Nanobody substitutions against Gar1

The target was the H/ACA RNA-protein complex protein Gar1 from a Nitrososphaeria archaeon.

Target sequence: MHLTRVLKTISWTIFKNTKTILFYVAPKITVSRIGILWRIVNNNLVIKCEKVPKLGEIVYDMKLKEVGIVRNVFGPVSQPFIEVKPNTNVQYSLGEVFYIVERAGR

Starting nanobody, numbered sequentially along the chain: QVQLVESGGGSVQAGGSLRLSCAASGSLPSNTKMGWFRQAPGKEREGVAALHRSLGIPYYADSVKGRFTVSLDNAKNTVYLQMNSLKPEDTALYYCAALRSRNLLSFDEDDVLYWGQGTQVTVSA

Computed backbone of the complex, before any changes:
């Protein structure tokens, strides 16, 4: 499942609900790629980052399933890394892409 | 421990409207959803509508899209279900639920942390 289709689904749902003349104000959601799984160390995921999330931020896989939270941010400014403690039994492959999800305006 | 207190059920003629309310007592984590399931006689319980408490991402069953609207007052930990254009097929026991959000796009009964008592909605032809 492509994230583009997932983003379309979210937007379409929000649009439809606005058209039904109801008191729901749909938020604008941003899904941002943060990087790839580089290594697994002591059952924690080490992600090589293109975009650096904050400590405690929830990390998602490409199907928008929760993976875990950011426990550590480290490495040189030119190549940051994060450590995520997974809270699921899903096995991830090296090179797999991960994301954060934010409400717009923050 | 969190308790869910529901109100707003009742009887209405087809084409009518009802509004359900559900207030949560106690603290819920921000990565949770609040919403409703329903169970009609002789059928399995199904997810109806929900909102993610921090992201506001909605879920609606196909059978209620365009007719039902879920909304949330996070300050009061209260979720609402506005049900318009009601049909006899909407007759069911409606349960408020608070769920852990394991997948942003799904609404799975297996993720329910707390259930409300259920409130009857009856729609006559």
């Amino acid at each position: 499942m492509h994230l583009t289709r997932v983003l379309k689904t979210i937007s379409w749902t929000i649009f439809k609900n606005t058209k039904t003349i109801l008191f729901y104000v749909a938020p604008k959601i941003t899904v941002s790629r943060i990087g790839i799984l580089w290594r697994i160390v002591n059952n924690n995921l080490v992600i090589k980052c293109e975009k650096v999330p904050k400590l405690g931020e929830i990390v998602y896989d490409m199907k928008l399933k929760e993976v875990g939270i950011v426990r550590n941010v480290f490495g040189p400014v030119s190549q940051p890394f994060i450590e995520v403690k997974p809270n699921t039994n899903v096995q991830y492959s090296l090179g797999e892409v991960f994301y954060i999800v934010e409400r717009a305006g923050r | 421990q969190v308790q869910l207190v529901e109100s707003g059920g009742g009887s209405v003629q087809a084409g009518g409207s009802l509004r359900l309310s559900c207030a949560a007592s106690g603290s819920l984590p921000s990565n949770t959803k609040m919403g409703w399931f329903r169970q009609a006689p002789g059928k399995e319980r199904e997810g109806v509508a929900a909102l993610h408490r921090s992201l506001g991402i909605p879920y609606y069953a196909d059978s209620v899209k365009g007719r039902f609207t879920v909304s949330l007052d996070n300050a009061k930990n209260t979720v609402y279900l506005q049900m318009n254009s009601l049909k006899p097929e909407d007759t069911a026991l409606y349960y408020c639920a608070a769920l852990r959000s394991r997948n942003l796009l799904s609404f799975d009964e297996d993720d329910v942390l707390y259930w409300g008592q259920g409130t009857q909605v009856t729609v006559s032809a």

All structures and changes in binding were computed by a model, and none was measured.

1. The starting design served as the first reference, and S101T in its CDR3 was predicted to bind far worse. Binder Ser101 had only grazed target Glu66, and the variant could not be placed with confidence. The added methyl group may have disturbed the loop, but so faint a contact did not explain the loss.

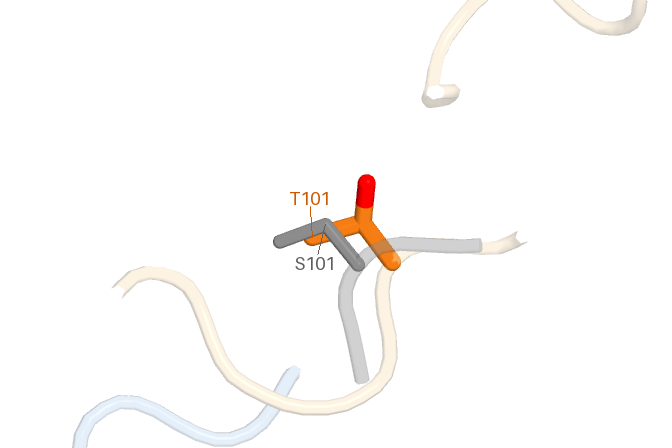
S101T, with no target residue near enough to draw; close-ups show the old side chain in gray, the new one in orange and target residues in blue. The close-ups each come from a single predicted structure, whose polar contacts are dashed; the text counts only contacts that most of the models share.

2. L51I in CDR2, with R100H and R102M in CDR3, had a strongly negative predicted effect. In the reference, binder Leu51 lay against target Tyr24, while binder Arg100 formed a salt bridge to target Glu66 and binder Arg102 paired with its backbone. No reliable pose emerged for the variant. Removing two positive charges near a glutamate may have hurt, though the substitutions were not separated.

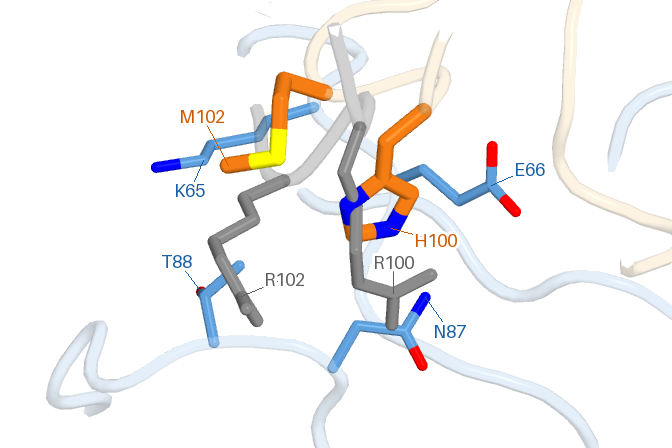
R102M and R100H with target Lys65, Glu66, Asn87 and Thr88.

3. With L104W in CDR3, the nanobody was predicted to bind far worse. Its Leu104 had nestled among target Tyr60, Leu64 and Val101 and made a main-chain hydrogen bond with that leucine. The variant had no dependable pose, suggesting that an indole was too bulky for this hydrophobic site.

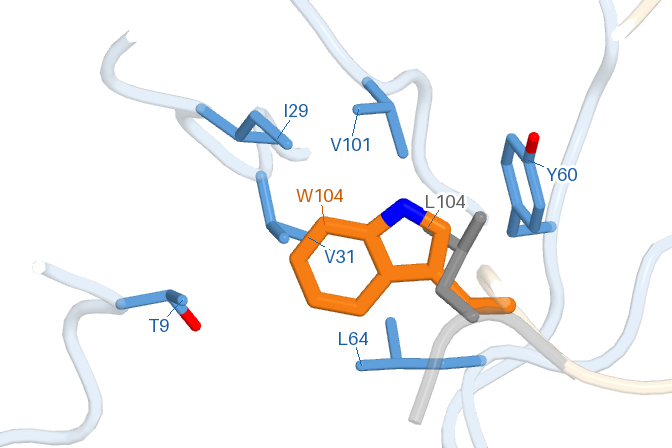
L104W with target residues including Ile29, Tyr60, Leu64 and Val101.

4. The CDR2 substitutions G56R, I57L and P58L left predicted binding about the same, so the reference stayed. In a shifted pose, binder Arg56 rested against the like-charged target Arg103, where glycine had made a backbone hydrogen bond to target Tyr24. Binder Leu57 kept the contact with target Ile29 and added Tyr24. Binder Leu58 lost the proline's packing against target Thr13 and Ile14, and binder Leu105 left target Val6. Gains and losses may have cancelled.

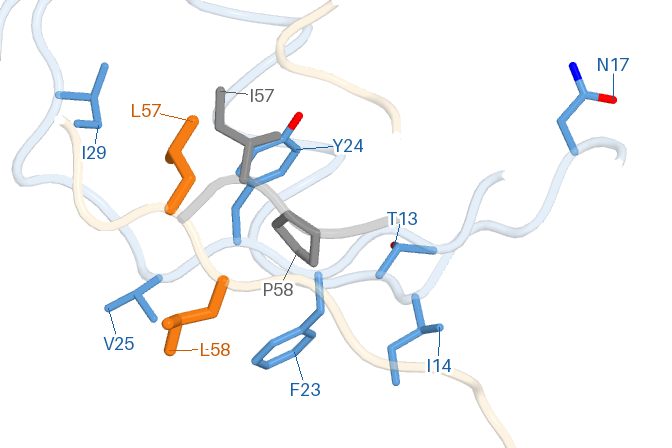
I57L and P58L with target residues including Thr13, Ile14, Tyr24 and Ile29.

5. G56R alone was predicted to bind better and became the reference. The glycine's hydrogen bond to target Tyr24 gave way to packing against target Arg103; two arginines can lie alongside each other despite their charges. As the pose shifted, binder Leu55 gained contact with target Ile29 and a backbone hydrogen bond to target Arg103. Binder Pro58 met target Val25, while binder Leu105 lost target Val6 and Ile10. The benefit may have come partly from this reseating of CDR2.

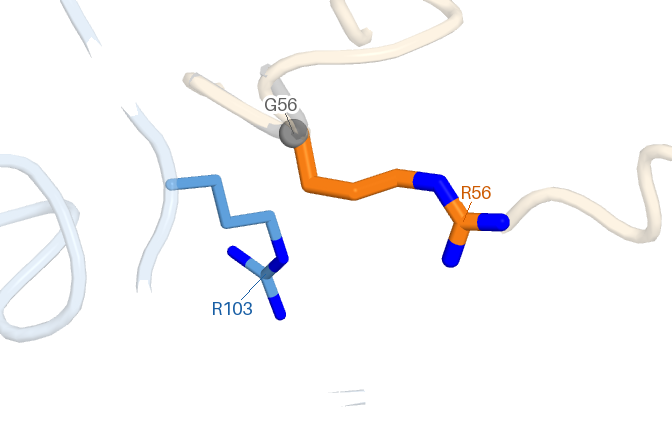
G56R beside target Arg103, with the old binder superimposed on the new pose.

6. The predicted effect of L55H in CDR2 was large and negative. Binder Leu55 had lain against target Ile29, Val101 and Glu102, with its backbone bonded to target Arg103. In a different pose, histidine touched target Tyr60 and Val101 and hydrogen-bonded to the tyrosine. A polar ring apparently made a poor replacement for leucine on this largely nonpolar patch.

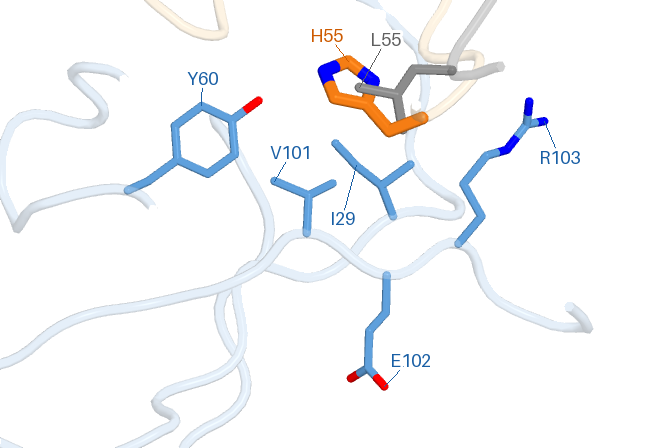
L55H with target Ile29, Tyr60, Val101, Glu102 and Arg103.

7. L104I was predicted to bind far worse. The leucine's fit against target Tyr60, Leu64 and Val101 was replaced by no trustworthy arrangement. Isoleucine matches leucine in size but branches nearer the backbone, so the site seemed to depend on shape as well as hydrophobicity.

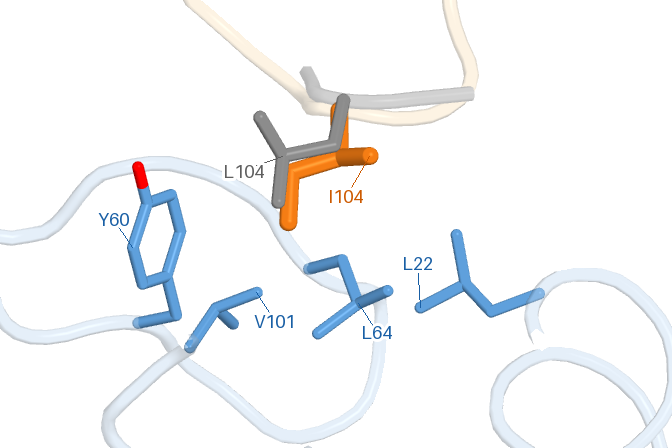
L104I overlaid on the earlier pose, with target Leu22, Tyr60, Leu64 and Val101.

8. Together, L55V, P58I and N103Q had a negative predicted effect. The pose shifted, and the shorter binder Val55 only skimmed target Ile29 and Val101, without leucine's backbone bond to target Arg103. Binder Ile58 lost the packing against target Val25. Binder Gln103 kept asparagine's hydrogen bond to the backbone of target Lys63 but no longer lay against Lys65. Looser packing at any of the three could have been responsible.

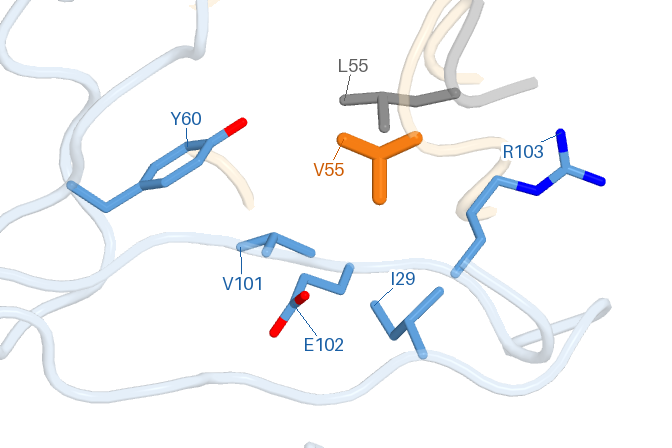
L55V with target Ile29, Tyr60, Val101, Glu102 and Arg103.

9. R56Q was predicted to bind worse. Glutamine still lay against target Arg103 and added a hydrogen bond to it, with a shift in pose. Removing a like-charge pair and gaining a bond would ordinarily seem helpful, so these contacts did not account for the result.

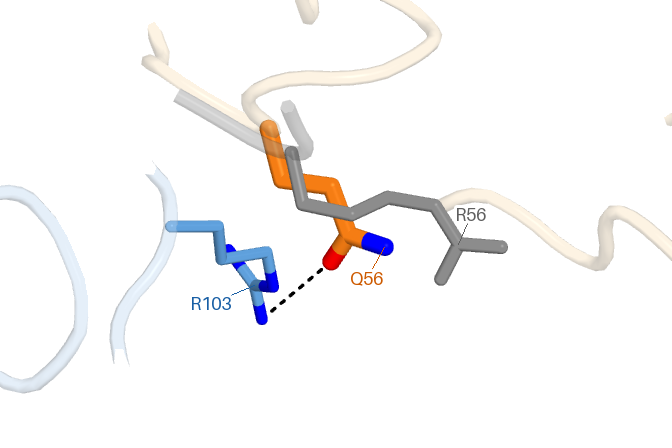
R56Q beside target Arg103.

10. For P58I, R100H and S101T, the predicted effect was negative. Binder position 58 exchanged packing against target Val25 for a main-chain hydrogen bond to it, while binder positions 100 and 101 were peripheral before and after. In the shifted pose, binder Tyr59 met target Tyr24, and binder Tyr60 paired with the backbone of target Phe23. However, binder Leu55 lost its bond to target Arg103, and the charge of binder Arg56 came close to that same arginine, which may have outweighed the additions.

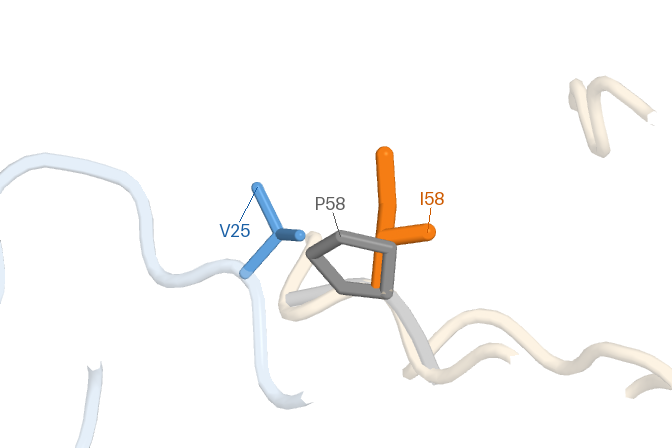
P58I beside target Val25, with the old binder superimposed on the new pose.

11. L104M gave a nanobody predicted to bind far worse. It could not be positioned reliably. Methionine is hydrophobic, but its flexible, unbranched chain presumably did not reproduce leucine's fit among target Tyr60, Leu64 and Val101.

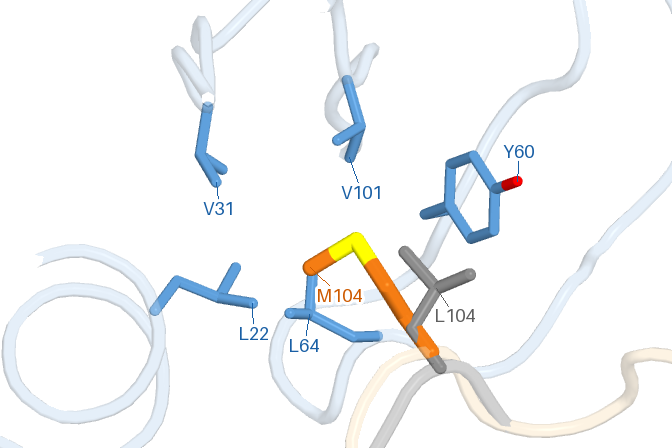
L104M overlaid on the earlier pose, with target Leu22, Val31, Tyr60, Leu64 and Val101.

12. S106T in CDR3 had a positive predicted effect and joined G56R in the reference. Neither serine nor threonine touched the target consistently, so the contacts offered no explanation. The branched side chain might have steadied the loop carrying binder Leu104 and Leu105.

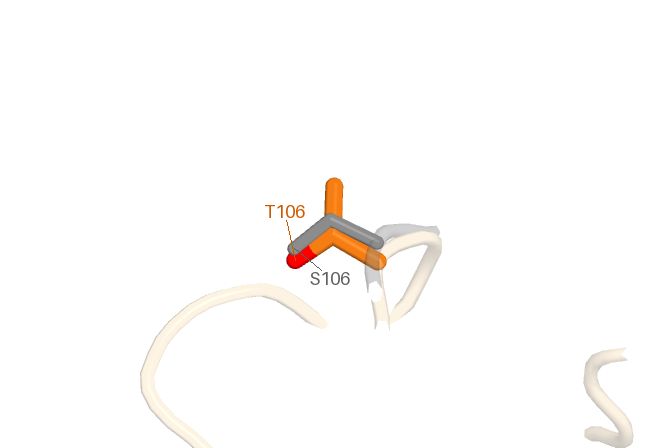
S106T, with no target residue near enough to draw.

13. The combination of L55I, N103K and L104I was predicted to bind far worse. No credible pose remained to replace the two leucines' contacts around target Val101 or the asparagine's bond to target Lys63. L104I had been very damaging alone in round 7 and may have sufficed here, although a new lysine near target Lys63 and Lys65 could also have been repelled.

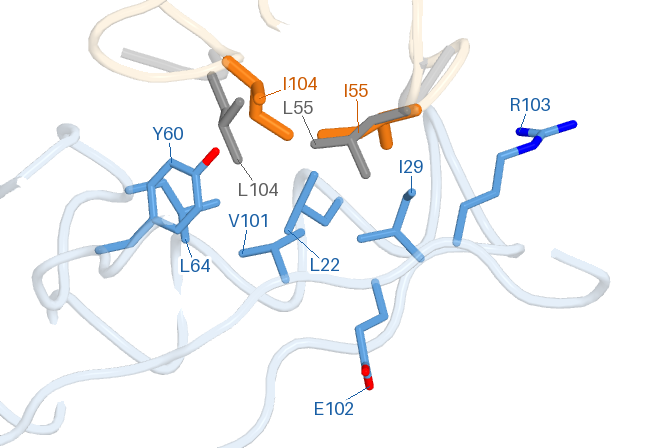
L104I and L55I overlaid on the earlier pose, with target residues including Ile29, Tyr60, Leu64 and Val101.

14. For L55K, the predicted effect was strongly negative. The model found no convincing placement for the variant. Lysine would have brought a charge to where leucine covered target Ile29 and Val101, close to the positive target Arg103. Like histidine, it was probably too polar for the spot.

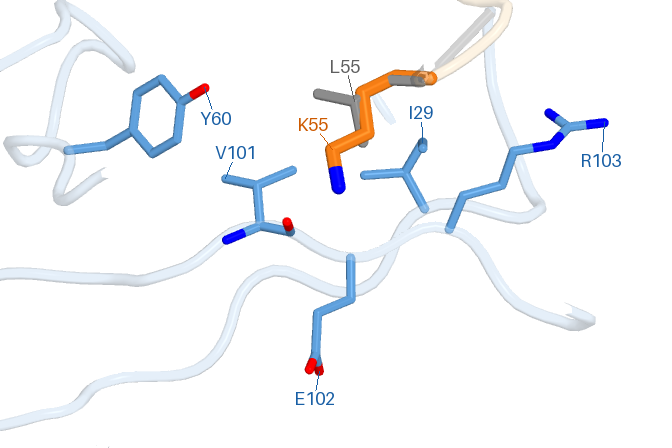
L55K overlaid on the earlier pose, with target Ile29, Tyr60, Val101, Glu102 and Arg103.

15. N103D in CDR3 was predicted to bind worse. Aspartate stayed against target Lys65 but lost asparagine's hydrogen bond to the backbone of target Lys63. A carboxylate cannot donate such a bond, and its charge may have been unwelcome beside a backbone carbonyl, even with lysines nearby.

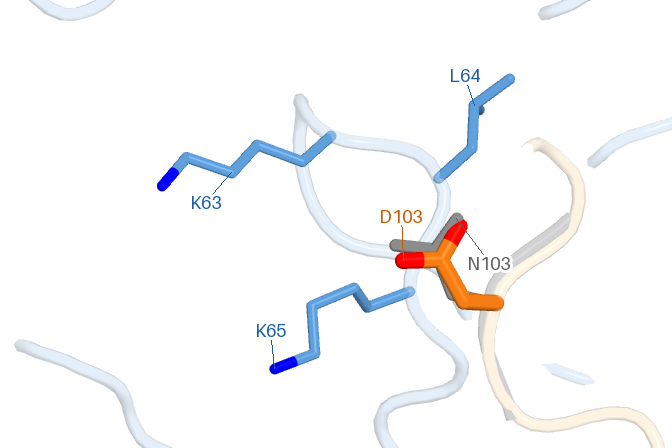
N103D with target Lys63, Leu64 and Lys65.

16. With Y59N in CDR2 and N103S and E109S in CDR3, the design was predicted to bind better, and all three entered the reference. Binder Ser103 kept the packing against target Lys65 without the bond to Lys63, so that bond appeared dispensable. Binder positions 59 and 109 had no lasting target contact before or after, and a shift in pose took binder Pro58 off target Val25. The contacts did not explain the gain, and no single substitution could be credited.

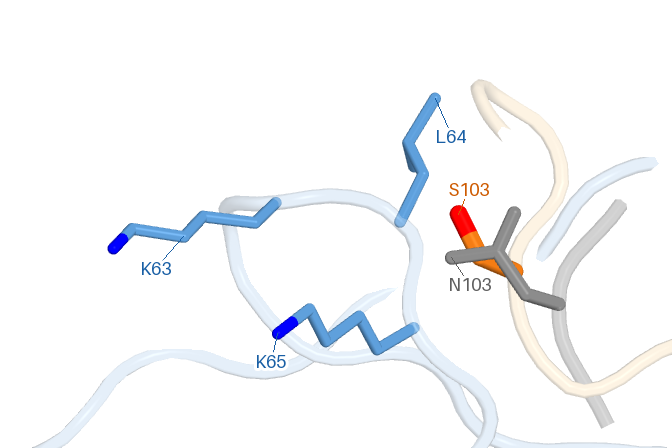
N103S with target Lys63, Leu64 and Lys65.

17. L105Y in CDR3 had a large negative predicted effect. In this reference, binder Leu105 lay against target Ile10 and Leu64, whereas the variant had no well-defined pose. Tyrosine's larger ring and polar tip probably fitted poorly against these aliphatic side chains.

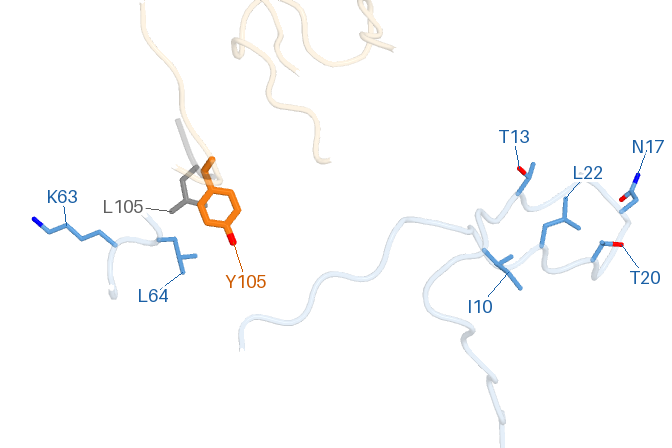
L105Y with target residues including Ile10, Thr13, Leu22 and Leu64.

18. A variant carrying N59L, R102G and L104V was predicted to bind far worse, and its placement was uncertain. Binder Asn59 had made no regular contact, but binder Arg102 and Leu104 had paired with the backbone of target Glu66 and Leu64, respectively. Glycine may have loosened that stretch and valine may have underfilled the leucine's site, though neither was tested alone.

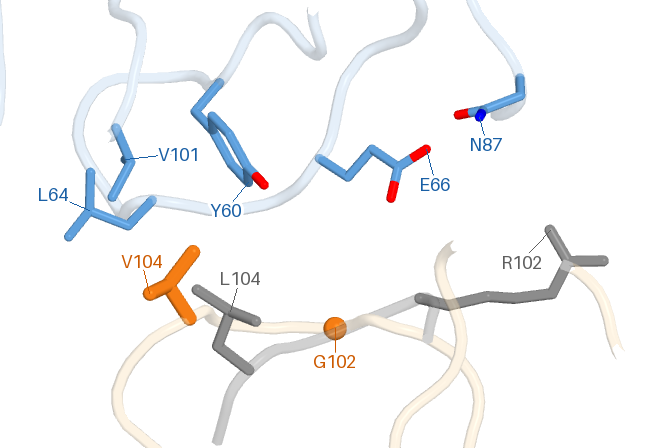
L104V and R102G with target Tyr60, Leu64, Glu66, Asn87 and Val101.

19. The predicted effect of P58A, S103D and L104F was strongly negative. Binder Pro58 had lacked a stable contact, Ser103 had rested against target Lys65, and binder Leu104 had occupied its hydrophobic site. The variant yielded no reliable pose. Earlier rounds cast suspicion on both the aspartate and the aromatic ring, but their shares were unknown.

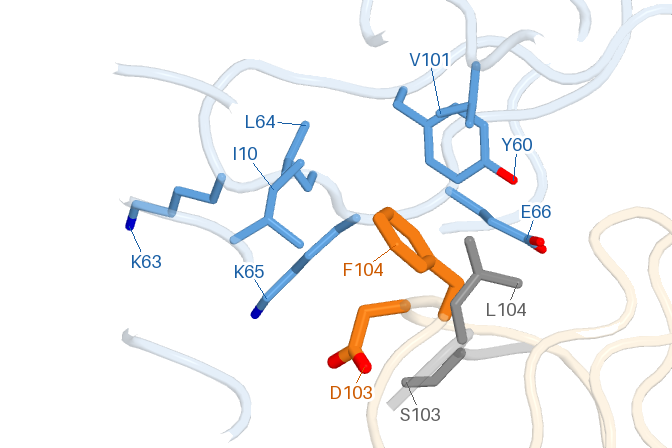
L104F and S103D with target residues including Tyr60, Lys63, Leu64, Lys65 and Val101.

The best design overall was the reference from round 16, which carried G56R, Y59N, N103S, S106T and E109S. It was predicted to bind far better than the starting nanobody, and its interface was modelled with confidence.

Final sequence: QVQLVESGGGSVQAGGSLRLSCAASGSLPSNTKMGWFRQAPGKEREGVAALHRSLRIPNYADSVKGRFTVSLDNAKNTVYLQMNSLKPEDTALYYCAALRSRSLLTFDSDDVLYWGQGTQVTVSA

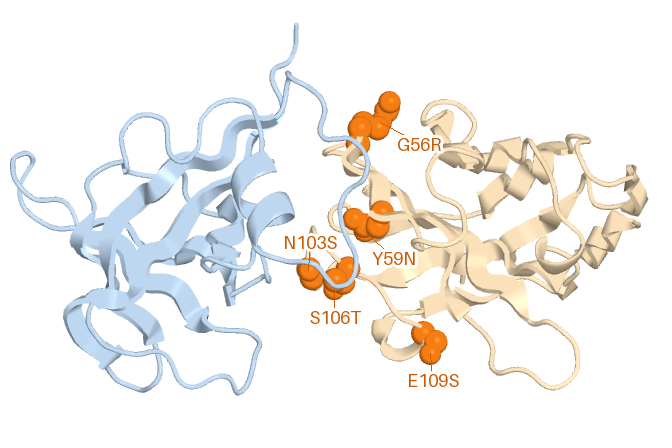
The whole final complex, with the target in pale blue, the binder in pale orange and the side chains that differ from the start as orange spheres.

On this target, the predictions favored a CDR3 that ran along target Leu64 to Glu66, held by main-chain hydrogen bonds from binder Arg102 and Leu104. The clearest preference was for leucine at binder position 104, against target Tyr60, Leu64 and Val101. Tryptophan, isoleucine and methionine there were each predicted to bind far worse, as were combinations containing valine or phenylalanine. At binder position 105, leucine suited target Ile10 and Leu64 much better than tyrosine did. Binder position 103, against target Lys65, accepted the small, neutral serine or asparagine, while aspartate was disfavored.

In CDR2, the predictions favored leucine at position 55, beside target Val101 and Glu102, and arginine over glycine or glutamine at position 56, against target Arg103. Binder Ile57 on target Ile29 completed the interface, along with the unvaried CDR1 Asn31, which touched target Ile58 and hydrogen-bonded to Glu66. Threonine was favored at binder position 106 but not at 101, although neither position made much contact. Above all, the predictions favored keeping the three interface leucines, avoiding polar or charged side chains at binder position 55, aromatic bulk at 104 and 105, and even modest changes of shape at 104.